Designing a minibinder against competence protein TfoX

The surface this binder covers on competence protein TfoX, from Bacillota, is a stretch of beta strands and neighbouring loops. Methionines, a leucine and a tyrosine offer nonpolar surface, with charged side chains and a loop histidine nearby.

Target sequence: MGTPKNVAEELIAGVADVRIRAMMGEWLVYFREKMVGTIEDGHLYVTIVPAAEELLPNAVRQSPHAGAKPRLRVENVSDKAFLYALFAAMWEELPANRRKTLR

Starting binder, a helical protein of 79 residues: SEEEEERELEEELREVIEEDGDEPFQFFLRMLLKKMREAGFSEREIRRVVRKLKRAGPRDRARLLYRFFRGLLRWARRR

Modelled complex:
Amino acid sequence: MGTPKNVAEELIAGVADVRIRAMMGEWLVYFREKMVGTIEDGHLYVTIVPAAEELLPNAVRQSPHAGAKPRLRVENVSDKAFLYALFAAMWEELPANRRKTLR
Amino acid sequence: SEEEEERELEEELREVIEEDGDEPFQFFLRMLLKKMREAGFSEREIRRVVRKLKRAGPRDRARLLYRFFRGLLRWARRR
């Protein structure tokens, strides 16, 4: 039930340009200020974009309920260089975030 | 206090959804549905909620989602 802070931090440890935001016991994952996915129940899920499908061709497409938008579960989170490459490739295809107020 | 926590949740939910778009909405929808299942709501009731939220326009979805969360919390407290 949920994802403890130390588990979430360890998951993205060593991946540059990543920030996580606590939300309802789980975590929103941002790369260079665009949301790339979430950490839920100790698992990393990323938004389905072409780059993510290419880099994760065998990833489970998780759709938790009928009518819910599916996501890709990232199984190998120990390869931090891969995670960085994945997020960087996704960044090019994700919509620009709205202007953020500093702090 | 409970009132302060509810106000903080509403503000965070609105800010994240308005700022970051569809992906945060999908996240909060998943959390709402998870809590409804834990509370014993049927799949029929859950599908009805999903349908209402998907039919709402993008500007109304955050407000409706918050209302469902608030309603669920109040329902649980009365028990």

All structures and binding outcomes here come from computation rather than measurement. Each variant changes only the binder and is compared with the current lead, the best design so far.

Helix 2 takes P24L, Q26D, F27M and R30W. Binder Pro24 rests on target Met35, binder Gln26 on target Lys69, and binder Phe27 on target Met23, Glu26, Leu28 and Glu40, while binder Arg30 forms a salt bridge with that Glu40. Does predicted binding get worse or better?

Result: Far worse, most likely, and the starting design stays. No reliable bound arrangement emerges. Losing a well-packed aromatic ring and a salt bridge could explain this, but no single change can be blamed.

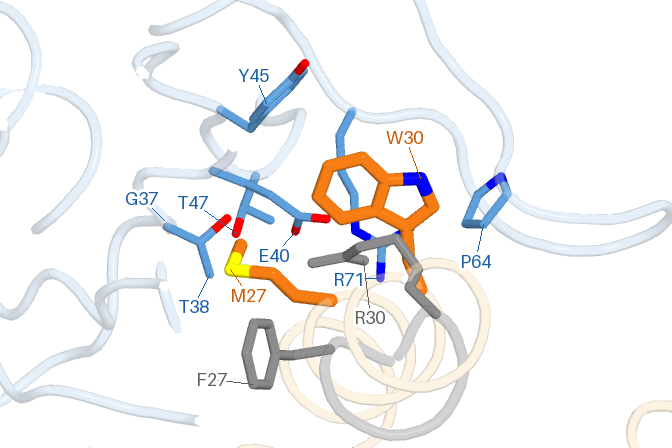
F27M and R30W near target Thr38, Glu40, Pro64 and Arg71, with old side chains gray, new ones orange and target residues blue. In every panel, a dashed line is a polar contact in that particular model; only those that persist from model to model count as bonds in the text.

Binder Asp20 hydrogen-bonds to target Tyr30 and Asn97. Binder Glu23 lies against target Met35, hydrogen-bonds to target Thr47 and pairs with target Lys69. Do D20E and E23K together disrupt association with the target?

Result: Yes, predicted association is severely disrupted, and both changes are dropped. The binder cannot be placed with confidence. Reversing a charge beside target Lys69 is a plausible cause, though the longer acid at position 20 may contribute.

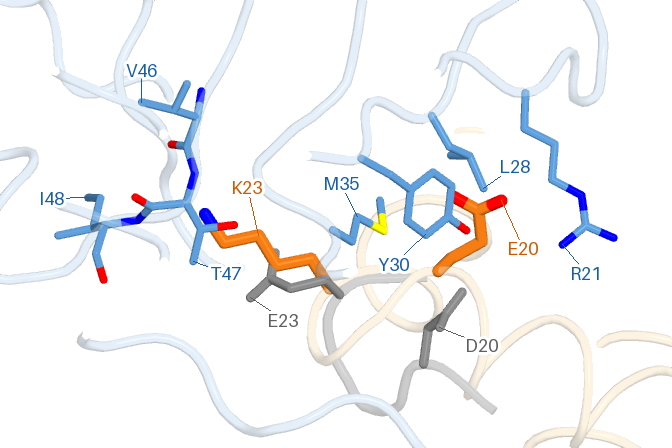
E23K and D20E, overlaid on the earlier design's pose, near target Tyr30, Met35 and Thr47.

This variant combines L13I, Q26E, L29V and E38R. Binder Leu13 and Leu29 have no steady partner, binder Gln26 leans on target Lys69, and binder Glu38 grazes target Met1. For binding, is it an upgrade or a downgrade?

Result: A predicted upgrade, and all four changes enter the current lead. Binder Ile13 now meets target Met24 and binder Val29 meets target His65, while the new Glu26 and Arg38 make only glancing contact. Binder Glu15 gains a salt bridge to target Arg21, though binder Asp22 and Arg37 lose their links to target Lys69 and His65. The added nonpolar packing may account for the gain, but the credit is shared.

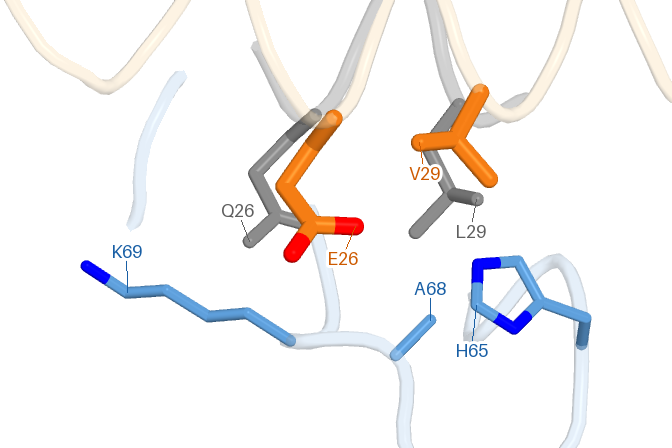
Q26E and L29V near target His65, Ala68 and Lys69.

Binder Ile13 touches target Met24, and binder Phe28 sits against target Met23 and Met24. Does predicted binding get worse or better with I13M and F28K?

Result: Far worse, most likely, so neither is kept. There is no dependable pose to inspect. A charged lysine probably suits two methionines poorly, although the effect of I13M cannot be separated out.

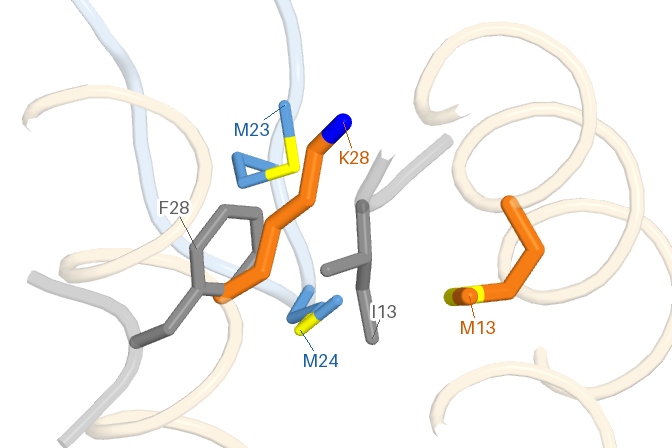
F28K and I13M near target Met23 and Met24.

Binder Glu23 still contacts target Met35 and Thr47 and forms its salt bridge with target Lys69. Does E23K alone disrupt association?

Result: Yes, severely in the prediction, and the current lead stands. This one change is enough to leave the binding mode unresolved. It likely turns attraction to target Lys69 into repulsion, which could also explain the earlier result with D20E.

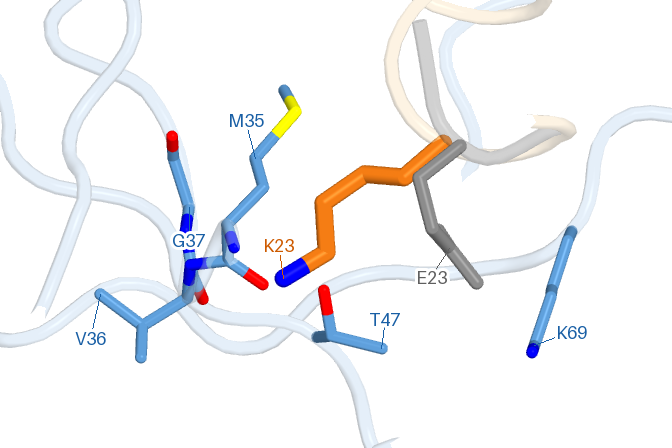
E23K, overlaid on the earlier design's pose, near target Met35, Thr47 and Lys69.

In helix 1, binder Val16 nestles against target Met23 and Leu28. For binding, is V16D an upgrade or a downgrade?

Result: A predicted downgrade, so valine stays. The aspartate forms a salt bridge with target Arg21, but binder Glu15 loses its own bridge to that arginine, and binder Ile13 leaves target Met24. The variant seems to trade one ion pair for another while giving up nonpolar packing.

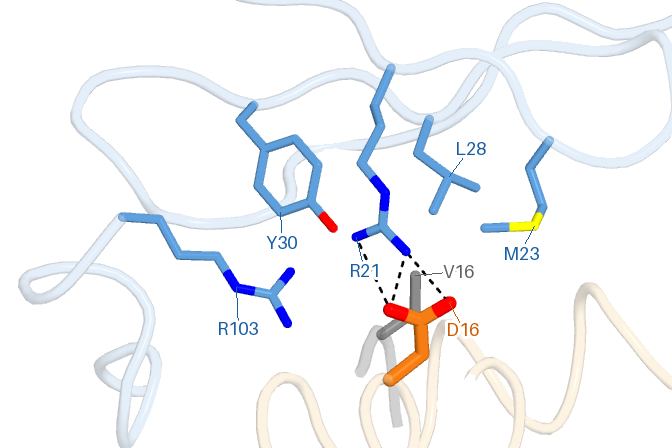
V16D near target Arg21, Met23 and Leu28.

D20W, G21E, D22E and K54H arrive together. Binder Asp20 hydrogen-bonds to target Tyr30, binder Gly21 and Asp22 brush target Arg98, and binder Lys54 skims the target's His65 loop. Does predicted binding get worse or better?

Result: Worse, most likely, and the set is discarded. Binder Trp20 spreads across target Tyr30, Glu33, Lys34, Met35 and Asn97, the new glutamates pair with target Arg98 and Lys69, and binder His54 remains marginal. However, binder Glu23 loses its bridge to target Lys69, and binder Val16 leaves target Met23. The displaced contacts may be worth more than the new ones.

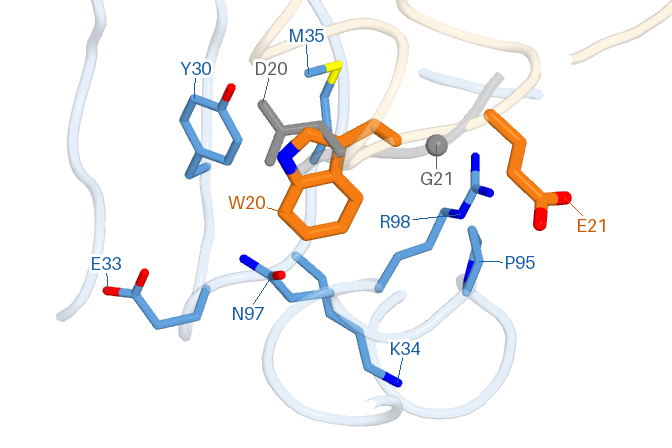
D20W and G21E near target Tyr30, Met35, Asn97 and Arg98.

The ring of binder Phe28 lies against target Met23 and Met24. Does F28M disrupt association?

Result: Yes, modelled association weakens, and phenylalanine is retained. Methionine reaches the same partners, and binder Glu19 even gains a hydrogen bond to target Tyr30, so the contacts alone do not explain the loss. A rigid aromatic face may fit these sulfur-bearing side chains better than a flexible chain does.

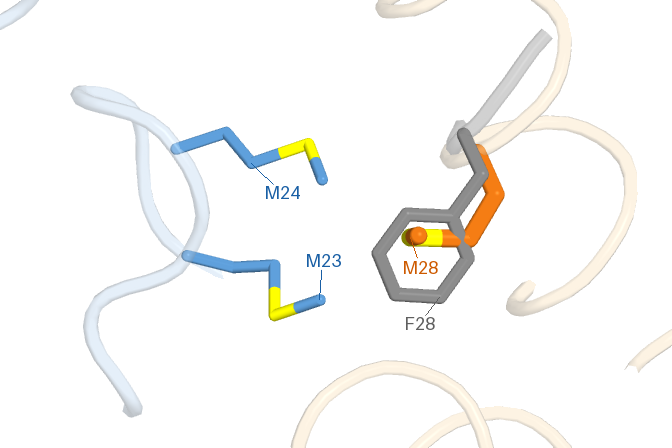
F28M near target Met23 and Met24.

Binder Glu8, in helix 1, makes no lasting contact with the target. For binding, is E8R an upgrade or a downgrade?

Result: A computed upgrade, and Arg8 joins the current lead. It finds no steady partner either, so direct contacts offer no explanation. An effect on the binder's overall charge or its helix is possible.

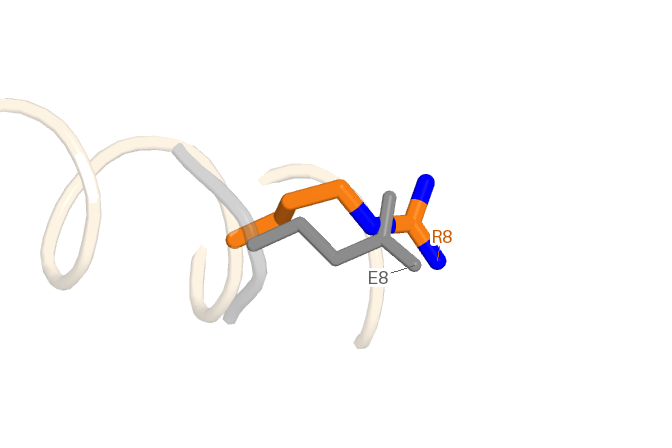
E8R, with no target residue close enough to be drawn.

Here the changes are E18K, E23K, F28N and K34A. Binder Glu18 grazes target Arg98 and Arg99, binder Glu23 contacts target Met35 and Thr47, binder Phe28 covers target Met23 and Met24, and binder Lys34 pairs with target Glu26 and Asp41. Does predicted binding get worse or better?

Result: Far worse, most likely, and nothing carries forward. No convincing complex forms in the model. E23K was already damaging alone, and removing the aromatic ring and the lysine's salt bridges may compound it.

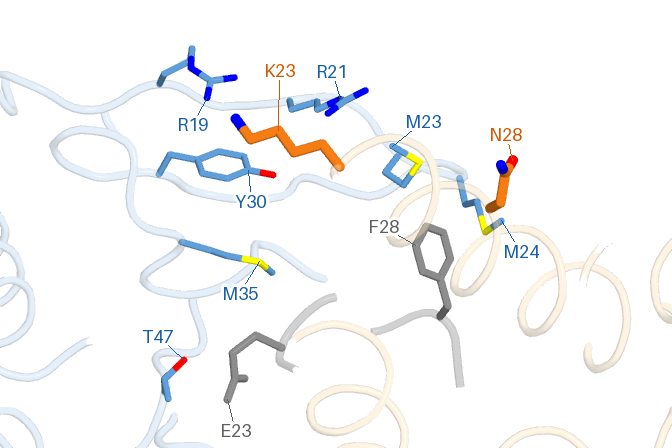
E23K and F28N, overlaid on the earlier design's pose, near target Met23, Met24, Met35 and Thr47.

Binder Leu9 only just reaches target Met24, and binder Pro24 rests on target Met35. Do L9V and P24A disrupt association?

Result: No, predicted association is promoted, and both enter the current lead. Binder Val9 has no steady contact and binder Ala24 merely brushes target Met35, but binder Asp20 now settles against that methionine. Binder Glu15 and Val16 lose their contacts with target Arg21 and Leu28, respectively. Alanine may let the start of helix 2 sit more comfortably, though neither change is tested alone.

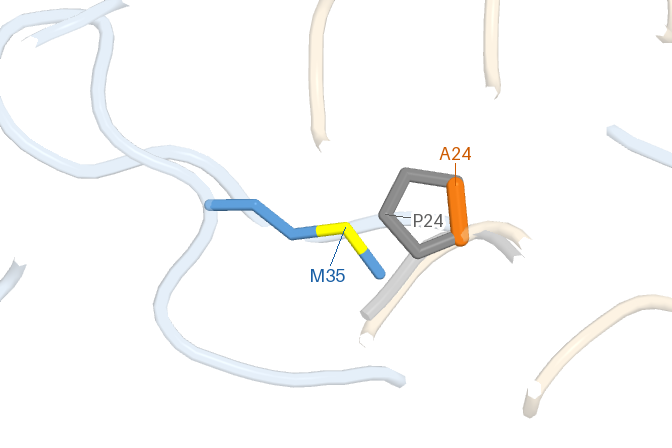
P24A beside target Met35.

Binder Asp20 now touches target Met35 while hydrogen-bonding to target Tyr30, and binder Phe28 remains on target Met23 and Met24. For binding, is D20T with F28L an upgrade or a downgrade?

Result: A large predicted downgrade, and both are set aside. Threonine and leucine keep the same partners, and binder Glu15 and Val16 regain contacts, while binder Glu23 loses its packing against target Thr47. That hardly explains so large a fall. Loss of the ring is a reasonable suspect given F28M, but the missing acid may matter too.

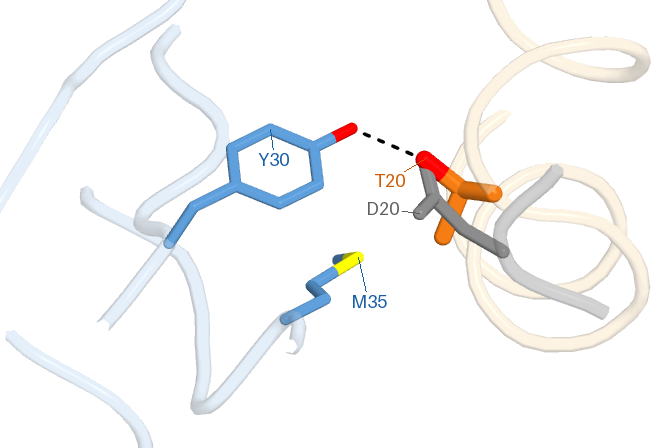
D20T near target Tyr30 and Met35.

Binder Arg63, in helix 4, has no regular partner on the target. Does predicted binding get worse or better with R63A?

Result: Most likely neither, so the current lead keeps arginine. Alanine also makes no steady contact, and the return of binder Glu15's bridge to target Arg21 brings no clear benefit. This side chain appears to matter little to the interface.

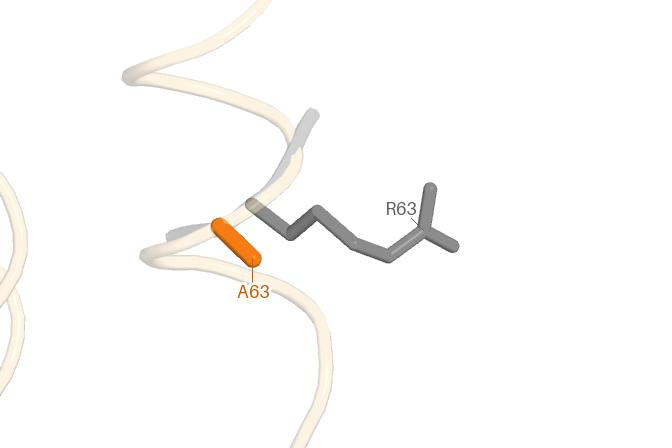
R63A, with no target residue within drawing range.

In the current lead, binder Asp22 has no persistent target contact. Does D22E disrupt association?

Result: No, predicted association is essentially unaffected, and the change is not adopted. Binder Glu19 gains a backbone hydrogen bond with target Arg98, but the longer acid itself finds no steady partner, which probably explains the small effect.

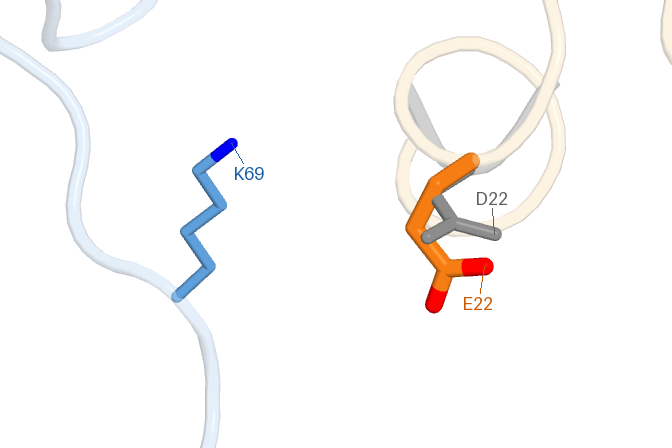
D22E near target Lys69.

Binder Leu33 lay against target His65 in the starting design but has no steady contact in the current lead. For binding, is L33V an upgrade or a downgrade?

Result: An expected upgrade, and Val33 is carried forward. It sits against target His65, and binder Lys54 gains a hydrogen bond to the backbone of target Gly67. The shorter nonpolar side chain may let this target loop approach more closely.

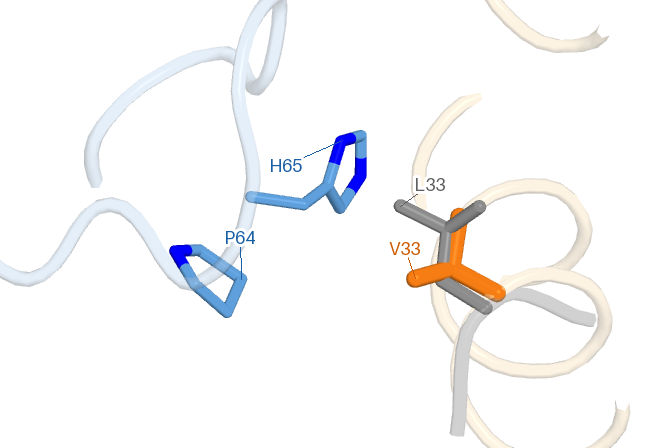
L33V near target Pro64 and His65.

Binder Lys35, in helix 2, holds no steady contact with the target. Does predicted binding get worse or better with K35R?

Result: Most likely neither, and lysine stays. Arginine adds a hydrogen bond to the backbone of target Met24, but its value may be offset by the cost of shedding water and restraining a long side chain.

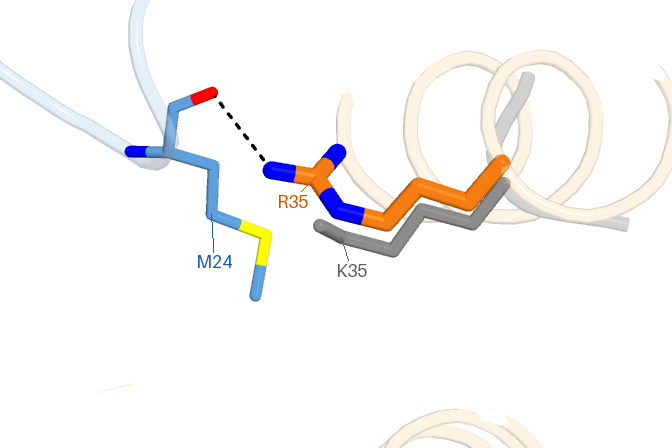
K35R beside target Met24.

The best design overall carries E8R, L9V, L13I, P24A, Q26E, L29V, L33V and E38R. It is predicted to bind far better than the start, with a confidently modelled interface.

Final sequence: SEEEEERRVEEEIREVIEEDGDEAFEFFVRMLVKKMRRAGFSEREIRRVVRKLKRAGPRDRARLLYRFFRGLLRWARRR

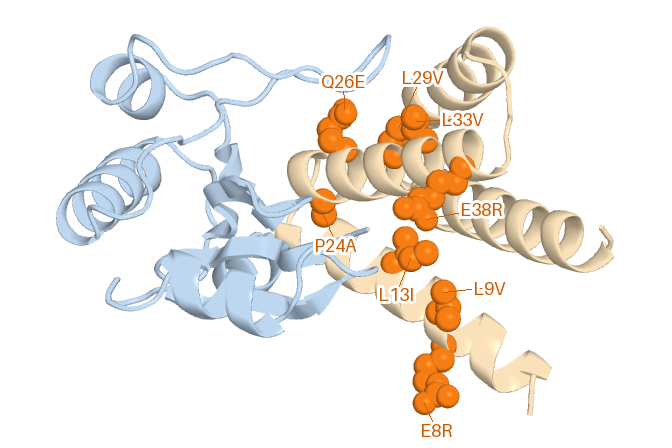
The final complex, with the target pale blue, the binder pale orange and side chains that differ from the start as orange spheres.

What does this target want from a binder? The predictions favor nonpolar cover for target Met23, Met24 and Leu28, supplied by binder Ile13, Phe27, Phe28, Met31 and Phe69. Binder position 28 appears to need its aromatic ring, since even methionine falls short. Against target His65, they favor compact valine over leucine at binder position 33.

Around that patch, the favored design matches polar groups: binder Glu23 with target Thr47 and Lys69, binder Asp20 with target Tyr30, binder Arg30 with target Glu40, binder Lys34 with target Glu26 and Asp41, and binder Glu12 and Glu19 with target Arg21. Of these binder residues, only Glu23 is tested alone, so the case for an acid is firmest there.

The predictions argue against lysine at binder position 23, aspartate in place of binder Val16, and giving up binder Phe28. They also caution against collecting extra salt bridges or hydrogen bonds at the expense of contacts already in place.